The target is a DUF4168 domain-containing protein from Pseudomonadota.

Target sequence: MKKQLTTALIAASLGLSSAAFAQQAGSTPGQPAPAAPTAPAEPAANFNNADLEKFAKVQGPLQEIRNEYSQKVQSTQEPEQAAQLQQEATGKMMEVVQESGLEVQTYNQIAVALQSDPELQAKVKSMMN

Starting binder sequence: SIFDNMTKKELVKAIAMLLFMIIQKLNFGKFSEKTKKEAIALIREINRERAERGEKLSAKELRSFAERTSIVINKP

All structures and outcomes here are computed rather than measured, with each effect reflecting how a structure prediction model scores the interface.

What happens when the binder takes N27->I in helix 1 and N47->S in helix 2? Predicted binding is stronger, and this mutant becomes the parent sequence. N27 hydrogen-bonds to the backbone of target S13, which an isoleucine side chain cannot do; in a shifted pose, I27 just grazes target Y107. Position 47 has no steady contact before or after, so the contacts do not explain the gain.

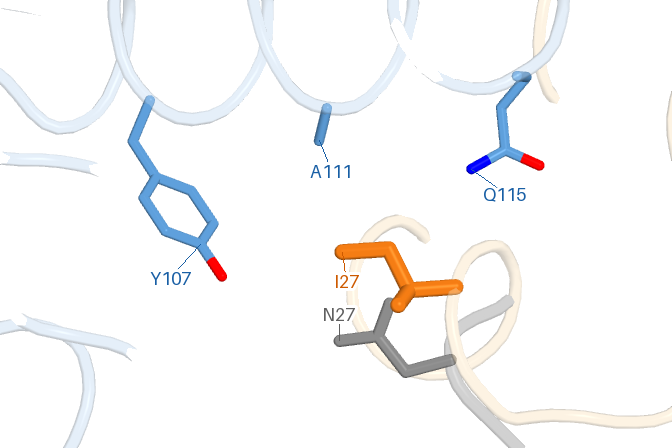
N27->I near target Y107, A111 and Q115, with the old binder laid onto the new pose, the old side chain gray, the new one orange and target residues blue. Here and below, any dashes link polar atoms that lie close in one sampled model; some don't hold up in repeat predictions, and the text doesn't count them.

How does the binder fare with F20->I in helix 1 and the loop mutations I2->Y, G29->L and K30->Y? It is far inferior by the score, and the model cannot place it confidently. Of the replaced residues, only F20 steadily touches the target, lying against T90, M93, M94, V97, V104 and Y107. Losing its ring from that largely hydrophobic patch is the likeliest cause, though the other mutations may contribute.

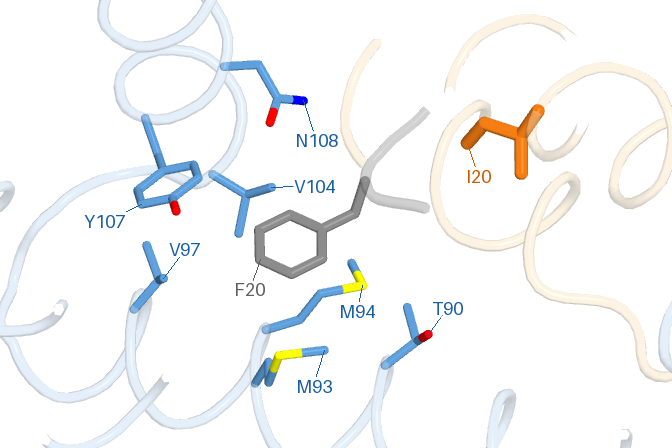
F20->I laid onto the parent's pose, among target M93, M94, V97, V104 and Y107.

And if F20->I comes with S70->W in helix 3? Predicted binding is again much weaker, with no reliable pose. S70 has no steady target contact, so suspicion falls on the shared mutation. Isoleucine is hydrophobic, but it is smaller and branched, and probably cannot cover the surface that the flat ring of F20 does.

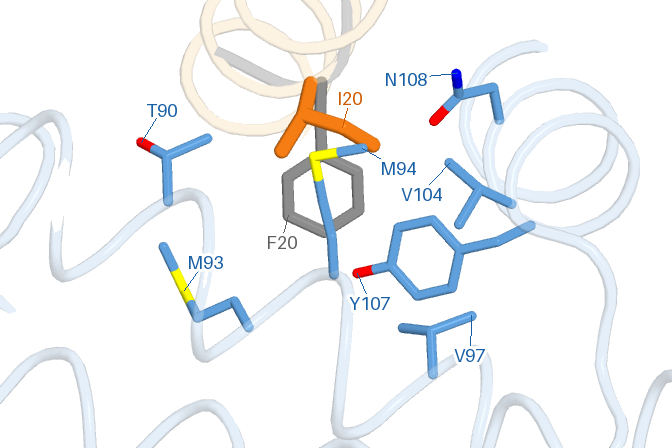
F20->I in the parent's pose, with target T90, M93, M94, V97 and Y107.

What does K36->L in helix 2 do on its own? It is expected to hurt, and the parent sequence stays. K36 makes no consistent contact and the mutant's placement is uncertain, so the contacts offer no explanation. One possibility is that this position suits a charged side chain better than a greasy one.

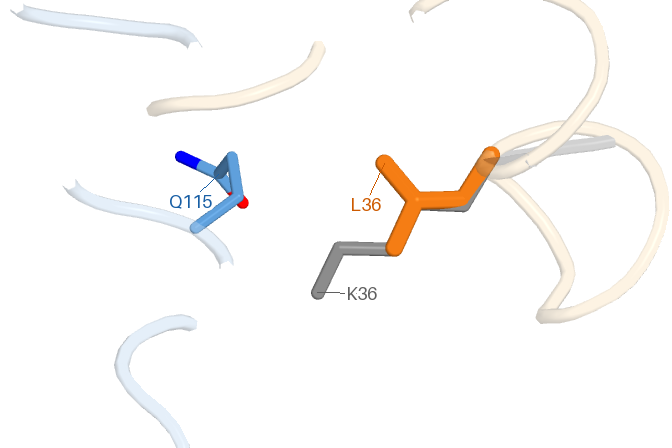
K36->L laid onto the parent's pose, with target Q115.

What should we expect from A16->W, L26->Y and F28->L in helix 1, together with K36->H? This mutant is expected to be a much weaker binder, and it has no dependable pose. In the parent, F28 rests against target R66 and L26 brushes target Q115, while A16 and K36 lack steady contacts. The loss of an aromatic ring beside arginine could matter, as could the added bulk at 16 and 26, but the effects cannot be separated.

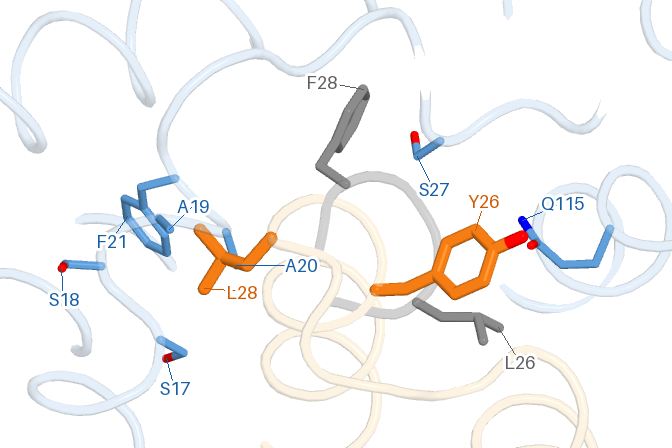
F28->L and L26->Y in the parent's pose, with target S17 through F21, S27 and Q115.

Where does the combination of I2->V, F20->I, Q24->H and L26->Y land? It is far inferior by the score, and no clear binding mode emerges. Besides giving up the F20 ring, it removes helix 1 residue Q24, which hydrogen-bonds to target R66 and Y107 and lies against M93. Histidine may lack the reach and geometry to replace that amide, although mutants carrying F20->I also fare badly with Q24 intact.

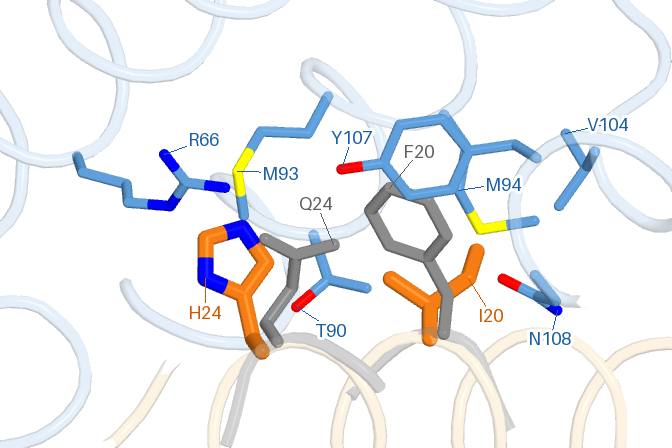
F20->I and Q24->H laid onto the parent's pose, with target R66, M93, M94 and Y107.

How about the single mutation A16->N in helix 1? Predicted binding is much stronger, and this is the new parent sequence. A16 has no steady contact, and N16 only grazes target M94. The pose shifts, however: binder I2 now meets target A8, binder M6 meets target L5, and binder N74 hydrogen-bonds to the backbone of target A12. The gain belongs to this mutation, but may come from how the whole binder sits more than from the asparagine's own contact.

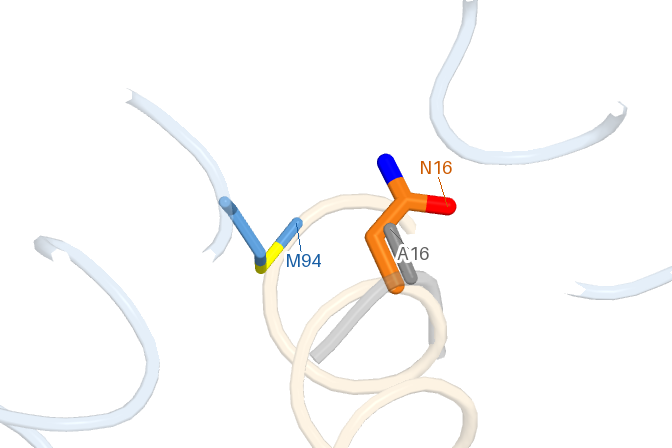
A16->N beside target M94.

What follows from L19->I, L26->I and F28->M in helix 1, plus the reversal S47->N? Together they are expected to help greatly, and all are carried into the parent sequence. I19 settles against target N108, which L19 only brushes, while I26 eases away from target Q115. M28 keeps the contact of F28 with target R66, and position 47 trades a light touch on target Q105 for one on Q109.

As the pose shifts, binder N16 lies against target Q105 and forms a backbone hydrogen bond with N108, and binder Q24 gains packing against target M93. Contacts with target L5, A8 and L9 are lost. Helix 1 may be better seated on the target's helices, but no single mutation can take the credit.

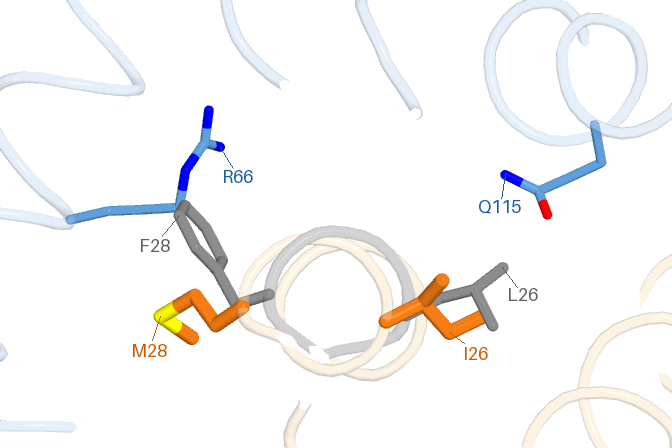
F28->M and L26->I with target R66 and Q115, the old binder laid onto the new pose.

Does R50->M in helix 2 change anything? Predicted binding is about the same, so the parent sequence keeps R50. The arginine hydrogen-bonds to target Q105, whereas methionine barely reaches it in a shifted pose. That bond apparently adds little, perhaps because water can satisfy both partners equally well.

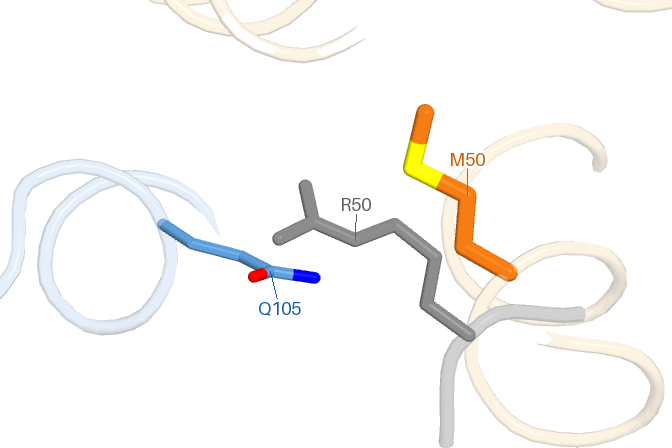
R50->M beside target Q105.

What comes of pairing F20->V in helix 1 with I40->H in helix 2? The pair is expected to hurt badly, and the model finds no convincing placement. Valine is smaller still than isoleucine and probably leaves much of the patch around target M93, V97 and Y107 uncovered. Binder I40 rests against target Q115, so putting a polar ring there may add to the cost.

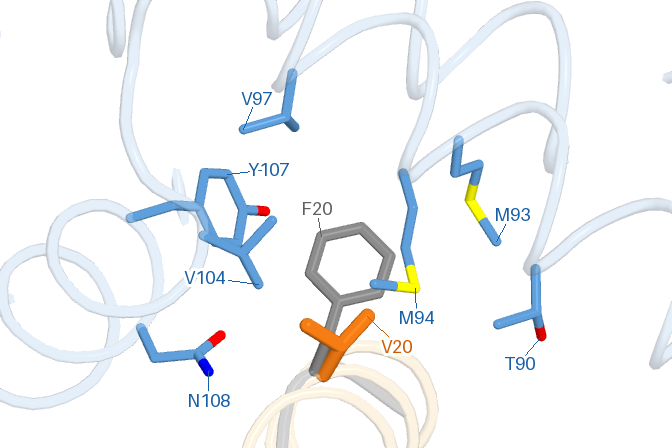
F20->V laid onto the parent's pose, among target M93, M94, V97, V104 and Y107.

How do N16->Y, M21->Q and I23->G in helix 1 play out alongside R48->K in helix 2? The mutant is far inferior by the score, and its pose is uncertain. R48 has no steady contact, but N16 engages target Q105 and N108, M21 lies against target T90, and I23 against target N108 and A111. Glycine removes a side chain and tends to loosen a helix, tyrosine adds bulk, and glutamine adds polarity; any of these could be responsible.

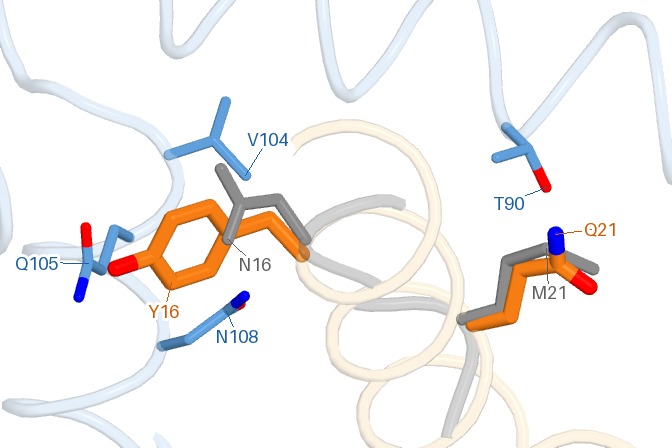
N16->Y and M21->Q in the parent's pose, with target T90, V104, Q105 and N108.

What if the mutations are M17->L and I27->E in helix 1, K30->Q in the loop and R44->H in helix 2? The score is essentially level, and none is kept. In a shifted pose, L17 retains target M94 and adds T6, L9 and I10, while binder A14 and M21 also reach that end of the target. E27 lies against target R66 as I27 does, and position 30 still skims target Q86. H44 keeps target V112 but exchanges a hydrogen bond to S116 for one to E42. Either the added contacts are worth little, or gains and losses cancel.

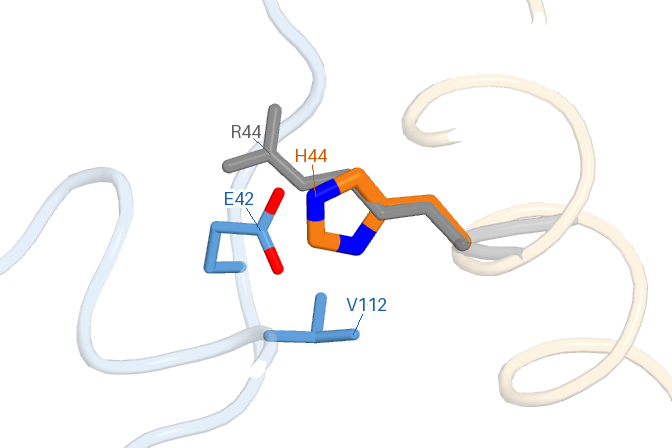
R44->H with target E42 and V112, the old binder laid onto the new pose.

What is the effect of two phenylalanines, Q24->F and K36->F? Predicted binding is much weaker. The pose shifts and F24 lies against target Q86, A89 and M93, but it cannot make the hydrogen bonds that Q24 forms with target R66 and Y107. Position 36 grazes target Q115 either way. The lost bonds are a plausible cause, though replacing K36 alone with leucine is also unfavorable, so the blame may be shared.

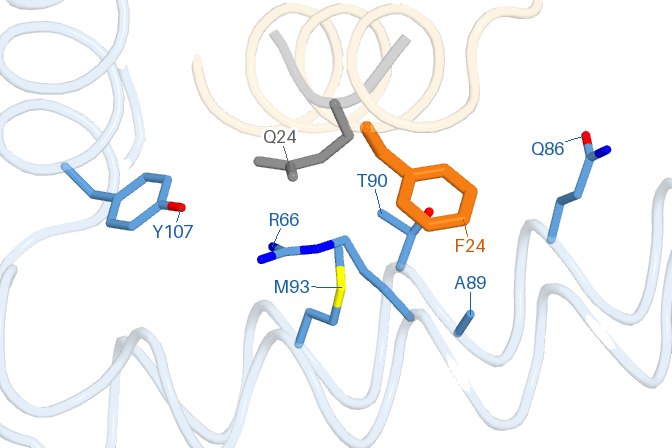
Q24->F among target R66, Q86, A89, M93 and Y107.

How does the binder respond to I23->V and N47->G? It is expected to bind about as well as the parent sequence, which stays in place. With a shift in pose, V23 holds on to target A111 but loses N108, and G47 gives up a faint contact with target Q109. A slightly shorter hydrophobic side chain seems to be enough at 23.

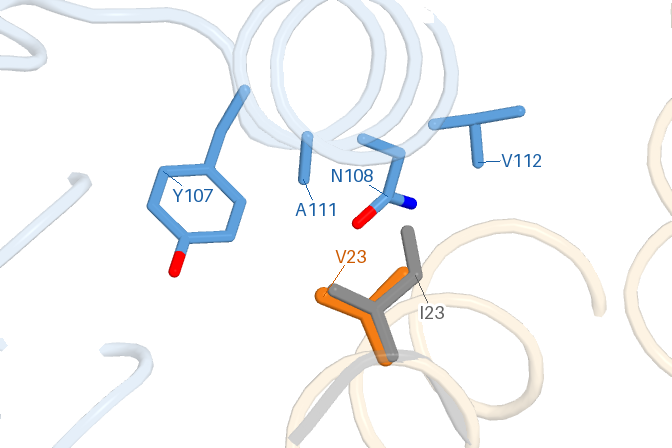
I23->V with target Y107, N108, A111 and V112, the old binder laid onto the new pose.

And I23->K by itself? This mutant is expected to be a far weaker binder, with no trustworthy pose. I23 sits against target N108 and A111, where a long, charged lysine would probably be crowded and partly cut off from water. With no accompanying mutation, the loss can be assigned to this position.

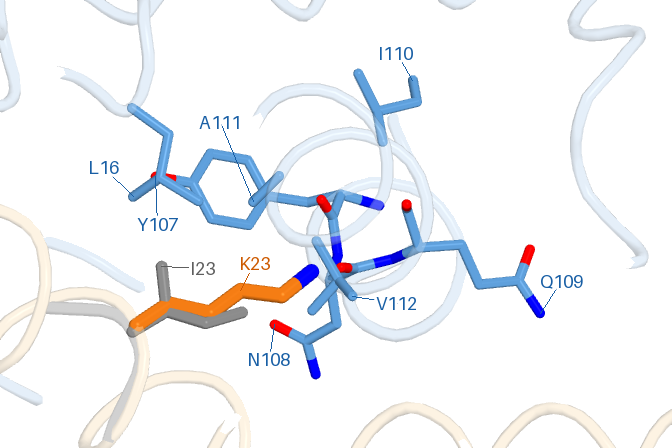
I23->K laid onto the parent's pose, with target Y107, N108, A111 and V112.

What do R44->K and R50->Q in helix 2 bring? They are expected neither to help nor to hurt, and the parent sequence is unchanged. The pose shifts, with K44 still against target V112 but lacking the hydrogen bond to S116, while Q50 preserves the bond to target Q105. As with H44, the V112 contact survives and the S116 bond looks dispensable.

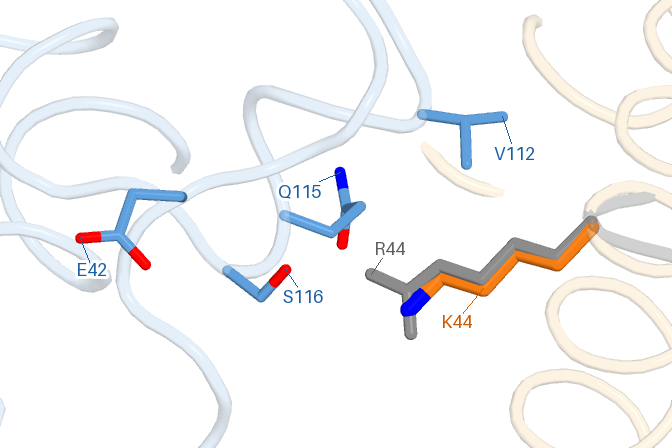
R44->K with target E42, V112, Q115 and S116.

Where do I23->H and Q24->L in helix 1, with I40->Q and I43->L in helix 2, leave the binder? It is far inferior by the score and cannot be placed with confidence. Polar side chains replace the isoleucines that meet target N108, A111 and Q115, while L24 cannot hydrogen-bond to target R66 and Y107 as glutamine does. I43->L is a milder change, against target V112. Mismatched polarity is a reasonable explanation, though no mutation is isolated.

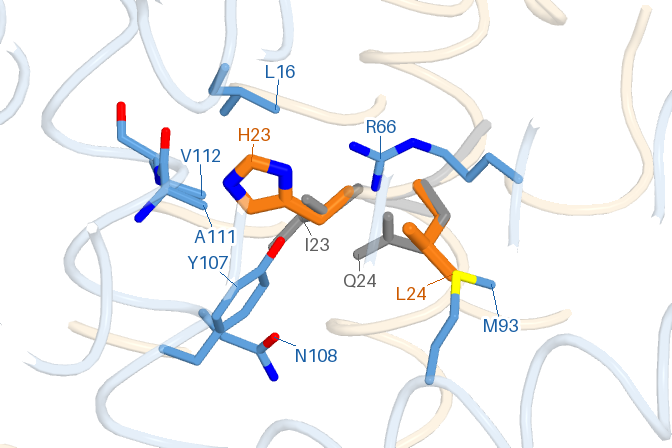
I23->H and Q24->L in the parent's pose, with target R66, M93, Y107, N108 and A111.

The best design overall carries A16->N, L19->I, L26->I, N27->I and F28->M, with position 47 back at asparagine. Its predicted binding is much stronger than that of the start, and its interface is modelled with confidence.

Best sequence: SIFDNMTKKELVKAINMLIFMIIQKIIMGKFSEKTKKEAIALIREINRERAERGEKLSAKELRSFAERTSIVINKP

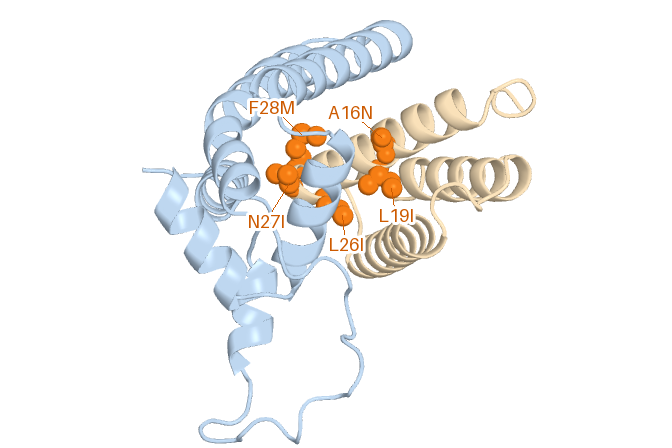
The whole final complex, with the target pale blue, the binder pale orange and the side chains that differ from the start as orange spheres.

So what does this target want from a binder? The predictions favor an interface carried by helix 1, with an aromatic F20 against target M93, M94, V97, V104 and Y107. Beside it they favor a compact hydrophobic residue at 23, isoleucine or valine, against target A111, and Q24 hydrogen-bonding to target R66 and Y107. Asparagine is strongly preferred to alanine at 16, near target Q105 and N108. Binder M17, I19, M21, I27 and M28 supply the surrounding packing, with some latitude at 17 and 27.

On helix 2, the favored design sets I40 against target Q115, and I43 and R44 against target V112, while the hydrogen bonds from binder 44 and 50 appear optional. The predictions argue directly against lysine at 23 and leucine at 36. Less directly, since these mutations come in combination, they argue against smaller aliphatic residues at 20, loss of the amide at 24, large aromatics at 16 or 26, and polar residues at 40.